The starting design is an 83-residue minibinder of three helices, set against a HigA2-like helix-turn-helix domain-containing protein from Glomeromycetes.

Target: MEKVIKRMTRPGYRRINQGLLPNATTEEKLKYQLCQNISRHTRENNLAEKELGKKLGIDQVKVEYILFAHINKLILGELVAYVDNLHIPLEIKISSQDGRPETTPHRTH

Starting binder: SKKVVEEIAKKILKLLAEVENEVLEMIKKGKASRERVFNLVMSKAKEFESFLKSKGVSKEDANELADELMFQLFAIASELLSQ

Predicted structure:
Amino acid sequence: MEKVIKRMTRPGYRRINQGLLPNATTEEKLKYQLCQNISRHTRENNLAEKELGKKLGIDQVKVEYILFAHINKLILGELVAYVDNLHIPLEIKISSQDGRPETTPHRTH
Amino acid sequence: SKKVVEEIAKKILKLLAEVENEVLEMIKKGKASRERVFNLVMSKAKEFESFLKSKGVSKEDANELADELMFQLFAIASELLSQ
Repeated sequence: MEKVIKRMTRPGYRRINQGLLPNATTEEKLKYQLCQNISRHTRENNLAEKELGKKLGIDQVKVEYILFAHINKLILGELVAYVDNLHIPLEIKISSQDGRPETTPHRTH
Repeated sequence: SKKVVEEIAKKILKLLAEVENEVLEMIKKGKASRERVFNLVMSKAKEFESFLKSKGVSKEDANELADELMFQLFAIASELLSQ
């Protein structure tokens, strides 16, 4: 929605998350998205911070890393496990098409 | 739709400012705690979702906006508490 409302009404605002930068790796992008899924689940189910930690079997420091999207402090595999443990419906799409130009030209008139 | 985008932008800026001010007030009064900050941020995120619904924003768009707002609100609170 209008480029996430002009990246949440920049400028002078807080640093853009590493998972949202143009040069973010696939891993960084995925970590950010999984943090979003977990945080949304927490909000939608009215979980207290301690309840989230108990459900995931993790301490409050790790819970904060998730809720603050400190993706450099998190491992992709553990985030996938947390999403599974919370039974969050997750769809991952992998494209085999890379957008390479066709050798046969398209004509448009 | 540009009017709706502008209204959402104003609401985002308002909520960001409210969290900053309310956390600073908690600190000033010696009442800042992890639980109070968490409850504040969650309350503001829920307020924002209700606002988006009232503006006819789709569920998908509202989720994305509320998720990013929540991270920004936590970032503000964390920065203030670390001072």

The binder's first helix lies against the target's N-terminal stretch. Its second and third helices cover a surface where the target's Arg40 and Arg43 sit near the hydrophobic Leu67 and Phe68. Every structure and every effect on binding here comes from computation, not experiment.

## Design 1: positions 42 and 79

Would you expect methionine 42 to glutamate, with glutamate 79 to histidine, to destabilise the complex?

Result: Yes, it is likely destabilised. Met42 rests on the target's Thr42 and Arg43, while Glu79 only grazes its Arg14. Losing the methionine's packing may matter, but the variant cannot be placed reliably, and neither mutation is tested alone.

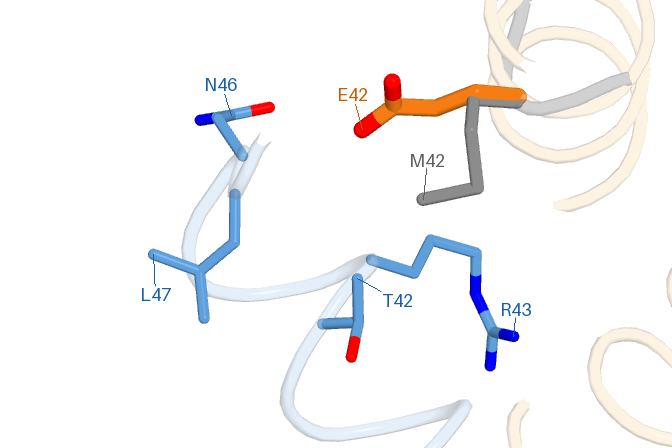
Methionine 42 to glutamate, overlaid on the earlier pose near target Thr42 and Arg43, with the old side chain gray, the new orange and target residues blue. In every panel, a dashed line is a polar contact in that particular model; the text counts only contacts that most of the models share.

## Design 2: position 67

Would changing aspartate 67 to glutamine improve our binder?

Result: No, a predicted setback. Asp67 forms salt bridges with the target's Arg40 and Arg43. Neutral glutamine cannot replace that charge pairing, which may explain why no dependable pose emerges.

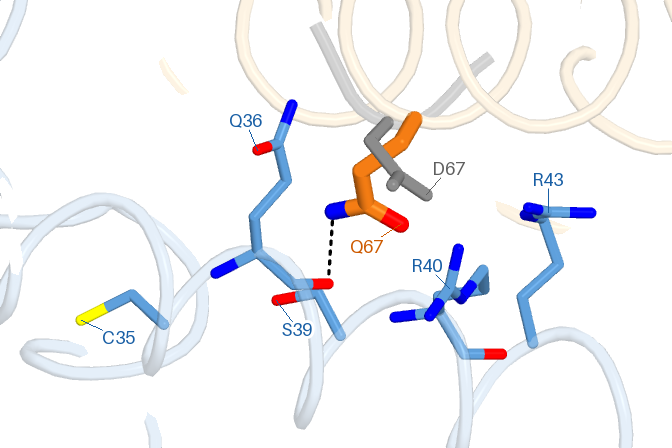
Aspartate 67 to glutamine, near target Gln36, Arg40 and Arg43.

## Design 3: position 74

Does phenylalanine 74 to tryptophan raise binding?

Result: It doesn't; it lowers predicted binding. Phe74 sits against the target's Leu67 and Phe68. The larger ring may not fit, though the variant's placement is too uncertain to tell.

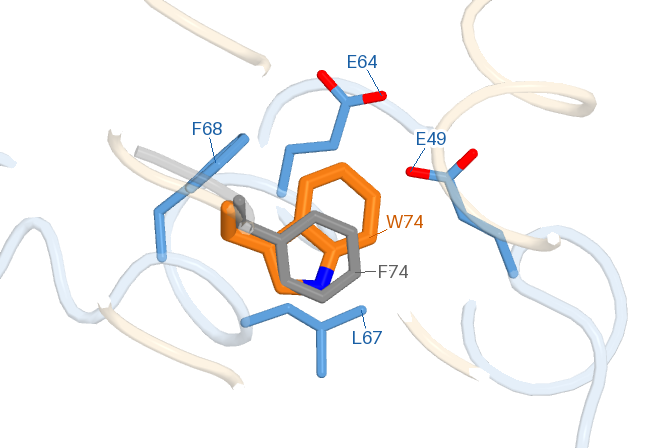
Phenylalanine 74 to tryptophan, beside target Leu67 and Phe68.

## Design 4: position 46

Does lysine 46 to glutamate weaken the interaction?

Result: Yes, the computed interaction weakens. Lys46 lies along the target's Arg43 and hydrogen-bonds to its Asn46. Glutamate might seem a natural partner for arginine, but it is shorter and cannot donate that bond. Its own contacts remain unresolved.

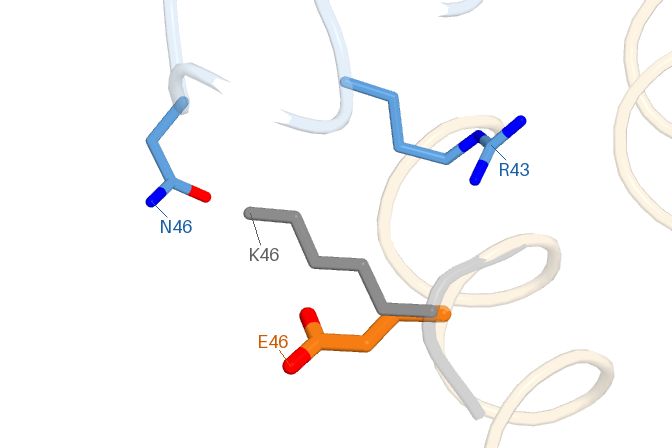
Lysine 46 to glutamate, near target Arg43 and Asn46.

## Design 5: positions 34 and 68

Suppose we introduce arginine 34 to asparagine and glutamate 68 to aspartate. What happens to binding?

Result: Predicted binding decreases. Arg34 forms a salt bridge with the target's Glu64, and Glu68 with its Arg7. Both replacements are shorter and one loses its charge, so either could be responsible; no reliable pose is available to consult.

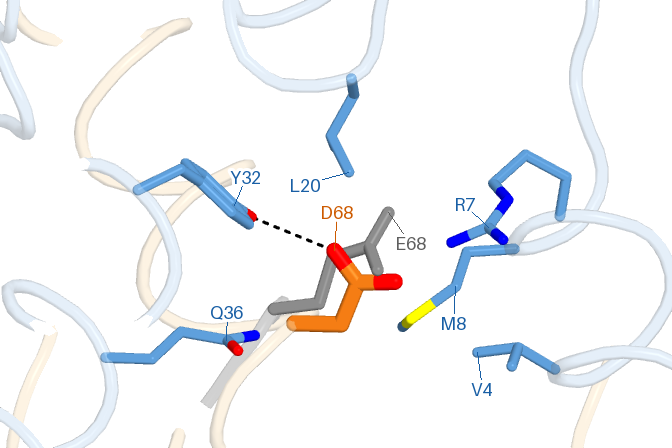
Glutamate 68 to aspartate, near target Arg7 and Met8.

## Design 6: position 75

Would the alanine 75 to glutamate variant outcompete the best design so far?

Result: Yes, plausibly it would. Ala75 has no lasting contact, whereas glutamate reaches the target's Arg15 and forms a salt bridge. That appears to outweigh the binder's Gln72 leaving the target's Tyr13. We carry Glu75 forward.

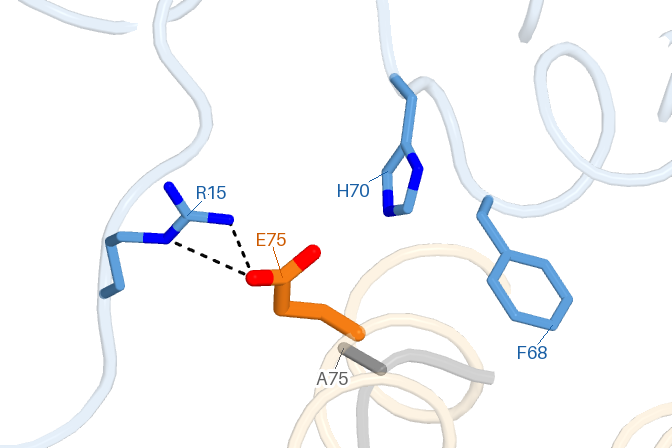
Alanine 75 to glutamate, near target Arg15, Phe68 and His70.

## Design 7: position 5

Would you expect valine 5 to isoleucine to destabilise the complex?

Result: No, stability likely stays about the same. Val5, in the first helix, touches the target's Glu2; isoleucine also reaches its Met1 and Ile5. The extra packing brings no clear benefit, so valine stays.

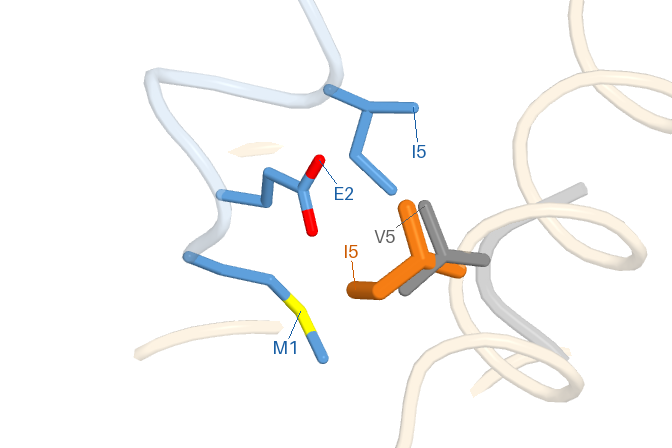
Valine 5 to isoleucine, beside target Met1, Glu2 and Ile5.

## Design 8: position 70

Would swapping the best design so far for the methionine 70 to glutamine variant be an improvement?

Result: Yes, a large predicted improvement. Met70 leans on the target's Ser39 and Arg43, while glutamine hydrogen-bonds to Arg43. A neutral amide of similar length probably suits these polar neighbours better. Elsewhere, the binder's Arg34 gains a salt bridge with the target's Glu49, although the binder's own Glu49 now lies near the target's like-charged Glu44. We keep Gln70.

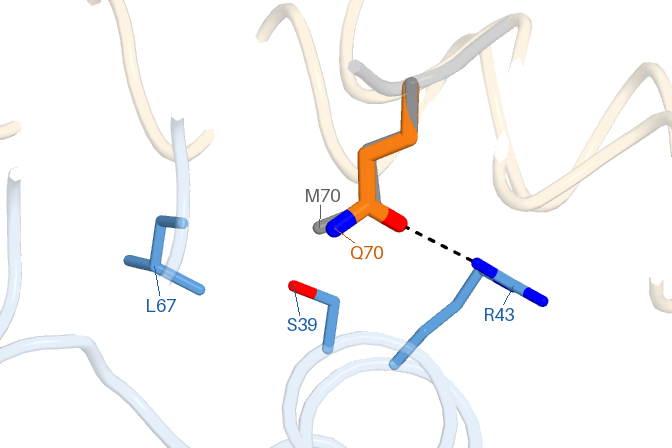
Methionine 70 to glutamine, near target Ser39 and Arg43.

## Design 9: positions 38 and 49

Does phenylalanine 38 to tyrosine, with glutamate 49 to aspartate, raise binding?

Result: It does, in the prediction. Tyr38 preserves the ring's packing on the target's Ala48, Glu49 and Leu67, and adds a hydrogen bond to the backbone of its Leu47. The shorter Asp49 withdraws, giving up a salt bridge with the target's Arg43 but escaping its Glu44. Either mutation could account for the gain, and both go forward.

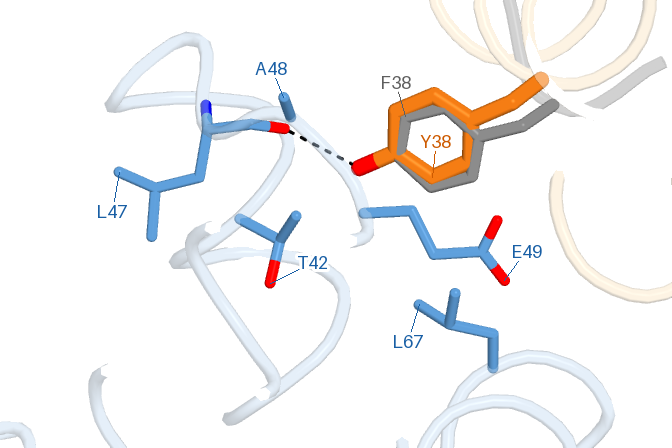
Phenylalanine 38 to tyrosine, near target Leu47, Ala48, Glu49 and Leu67.

## Design 10: positions 5 and 63

Does valine 5 to isoleucine, with asparagine 63 to aspartate, weaken the interaction?

Result: No, the modelled interaction is essentially unaffected. Ile5 adds contact with the target's Met1. Asn63 rests on the target's Arg40; aspartate adds a salt bridge there but sits near its negative Glu44, which the binder's Lys59 now pairs with. Neither mutation is kept.

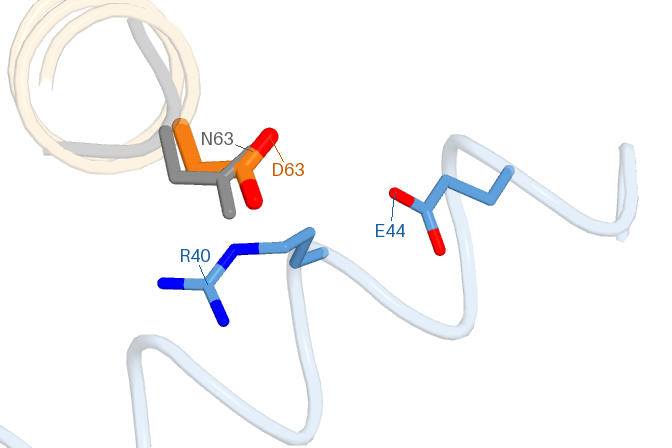
Asparagine 63 to aspartate, near target Arg40 and Glu44.

## Design 11: position 70

What happens to binding if we change glutamine 70 to aspartate?

Result: Predicted binding decreases sharply. Gln70 hydrogen-bonds to the target's Arg43, and the variant has no trustworthy pose. Aspartate may be too short, or its charge unwelcome one turn from the binder's Asp67. Glutamine, both long and polar, outperforms methionine and aspartate alike.

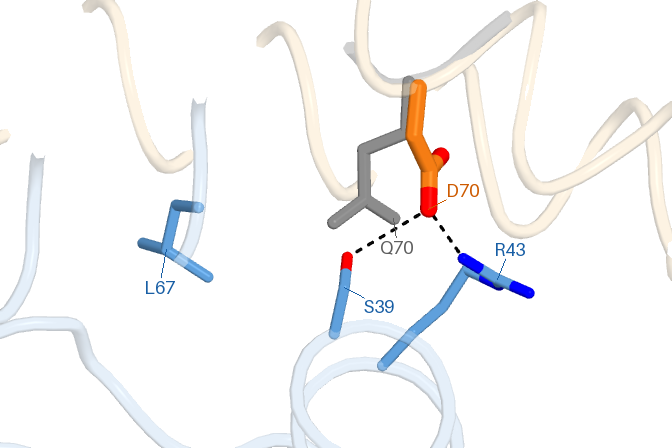
Glutamine 70 to aspartate, near target Ser39 and Arg43.

## Design 12: position 79

Would the glutamate 79 to aspartate variant outcompete the best design so far?

Result: Plausibly not; they look evenly matched. Glu79 has no persistent contact, and aspartate merely brushes the target's Arg14. The position seems peripheral, and glutamate stays.

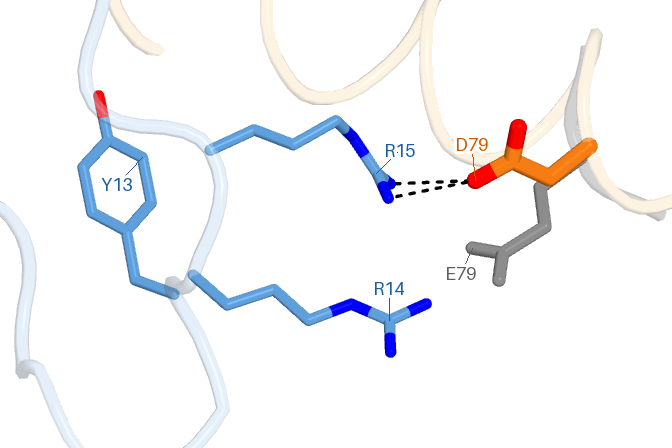
Glutamate 79 to aspartate, near target Tyr13, Arg14 and Arg15.

## Design 13: position 5

Would you expect valine 5 to isoleucine, alone in the present background, to destabilise the complex?

Result: No, stability is likely unchanged. Both side chains touch just the target's Glu2, so the added methyl group finds no new partner. Valine remains.

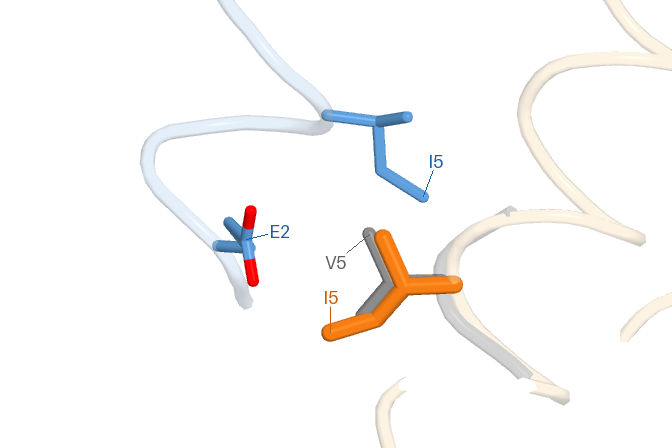
Valine 5 to isoleucine, beside target Glu2 and Ile5.

## Design 14: position 63

Would asparagine 63 to aspartate, by itself, improve on the best design so far?

Result: No, it is predicted to be a lateral change. The salt bridges from Asp63 to the target's Arg40 and from Lys59 to its Glu44 both return. Repulsion between Asp63 and that same Glu44 may cancel the gain. We retain asparagine.

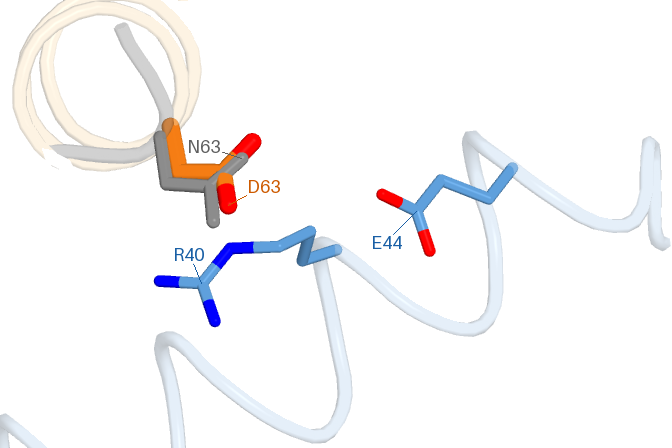
Asparagine 63 to aspartate, near target Arg40 and Glu44.

## Design 15: position 68

Does glutamate 68 to phenylalanine raise binding?

Result: It doesn't; predicted binding falls steeply. The ring packs against the target's Val4, Met8 and Leu20, but the salt bridge to its Arg7 is gone. So is a hydrogen bond that the binder's Glu75 by now makes with the target's His70. Together with design 5, this suggests that position 68 needs both charge and reach.

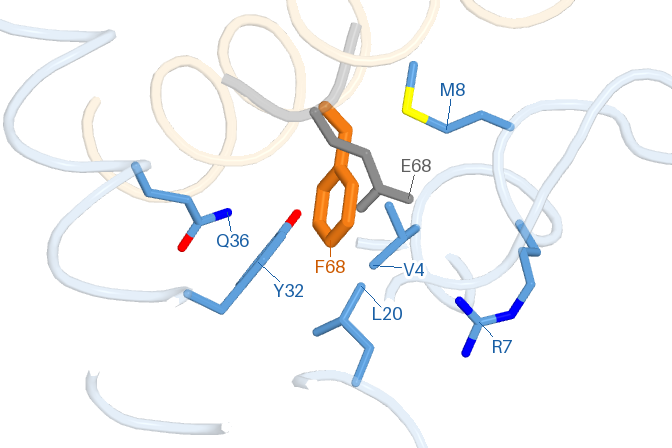
Glutamate 68 to phenylalanine, near target Val4, Arg7, Met8 and Leu20.

## Design 16: position 66

Does alanine 66 to tryptophan weaken the interaction?

Result: Yes, the predicted interaction weakens greatly. Ala66 only skims the target's Arg43. A bulky indole could crowd that arginine or the binder's own helices, though without a credible pose this remains an inference.

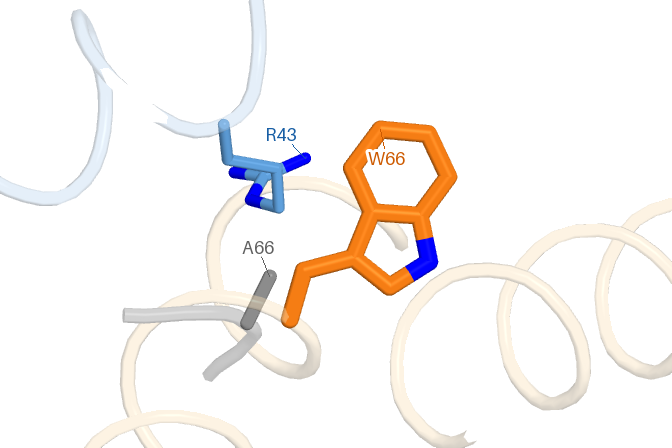
Alanine 66 to tryptophan, beside target Arg43.

## What this target wants

The best design overall is design 9, which carries Tyr38, Asp49, Gln70 and Glu75. It is predicted to bind far better than the start, with a confidently modelled interface.

Final binder: SKKVVEEIAKKILKLLAEVENEVLEMIKKGKASRERVYNLVMSKAKEFDSFLKSKGVSKEDANELADELQFQLFEIASELLSQ

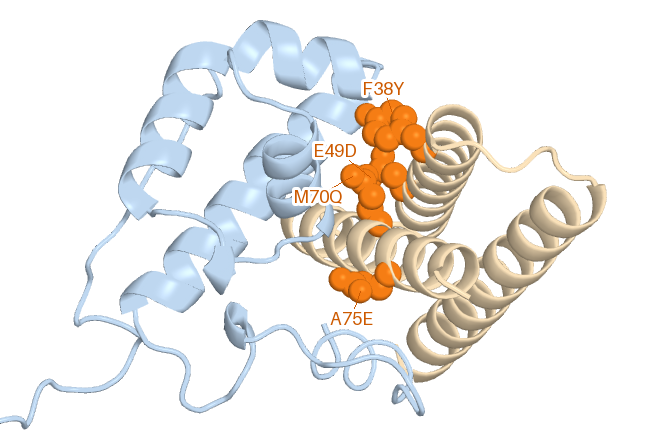
The final complex, with the target pale blue, the binder pale orange and side chains that differ from the start as orange spheres.

The predictions favor a hydrophobic centre with well-placed polar partners around it. The binder's Tyr38, Phe71 and Phe74 gather on the target's Leu67, while Ile8, Ile12, Leu65 and Leu69 cover the target's N-terminal stretch. Of these, only positions 38 and 74 are varied.

Around the target's Arg40 and Arg43, the favored binder has an acid at 67, a long neutral amide at 70, a small residue at 66, lysine at 46 and probably methionine at 42. Glutamates at 68 and 75 supply the reach to meet the target's Arg7 and its Arg15 or His70, while the binder's Arg34 pairs with the target's Glu49 and Glu64.

The predictions argue against tryptophan at 66 or 74, against trading the charge at 67 or 68 for a neutral side chain, and against acids at 46 or 70 despite the nearby arginine. Conservative changes at 5, 63 and 79 make little difference, even when they add contacts.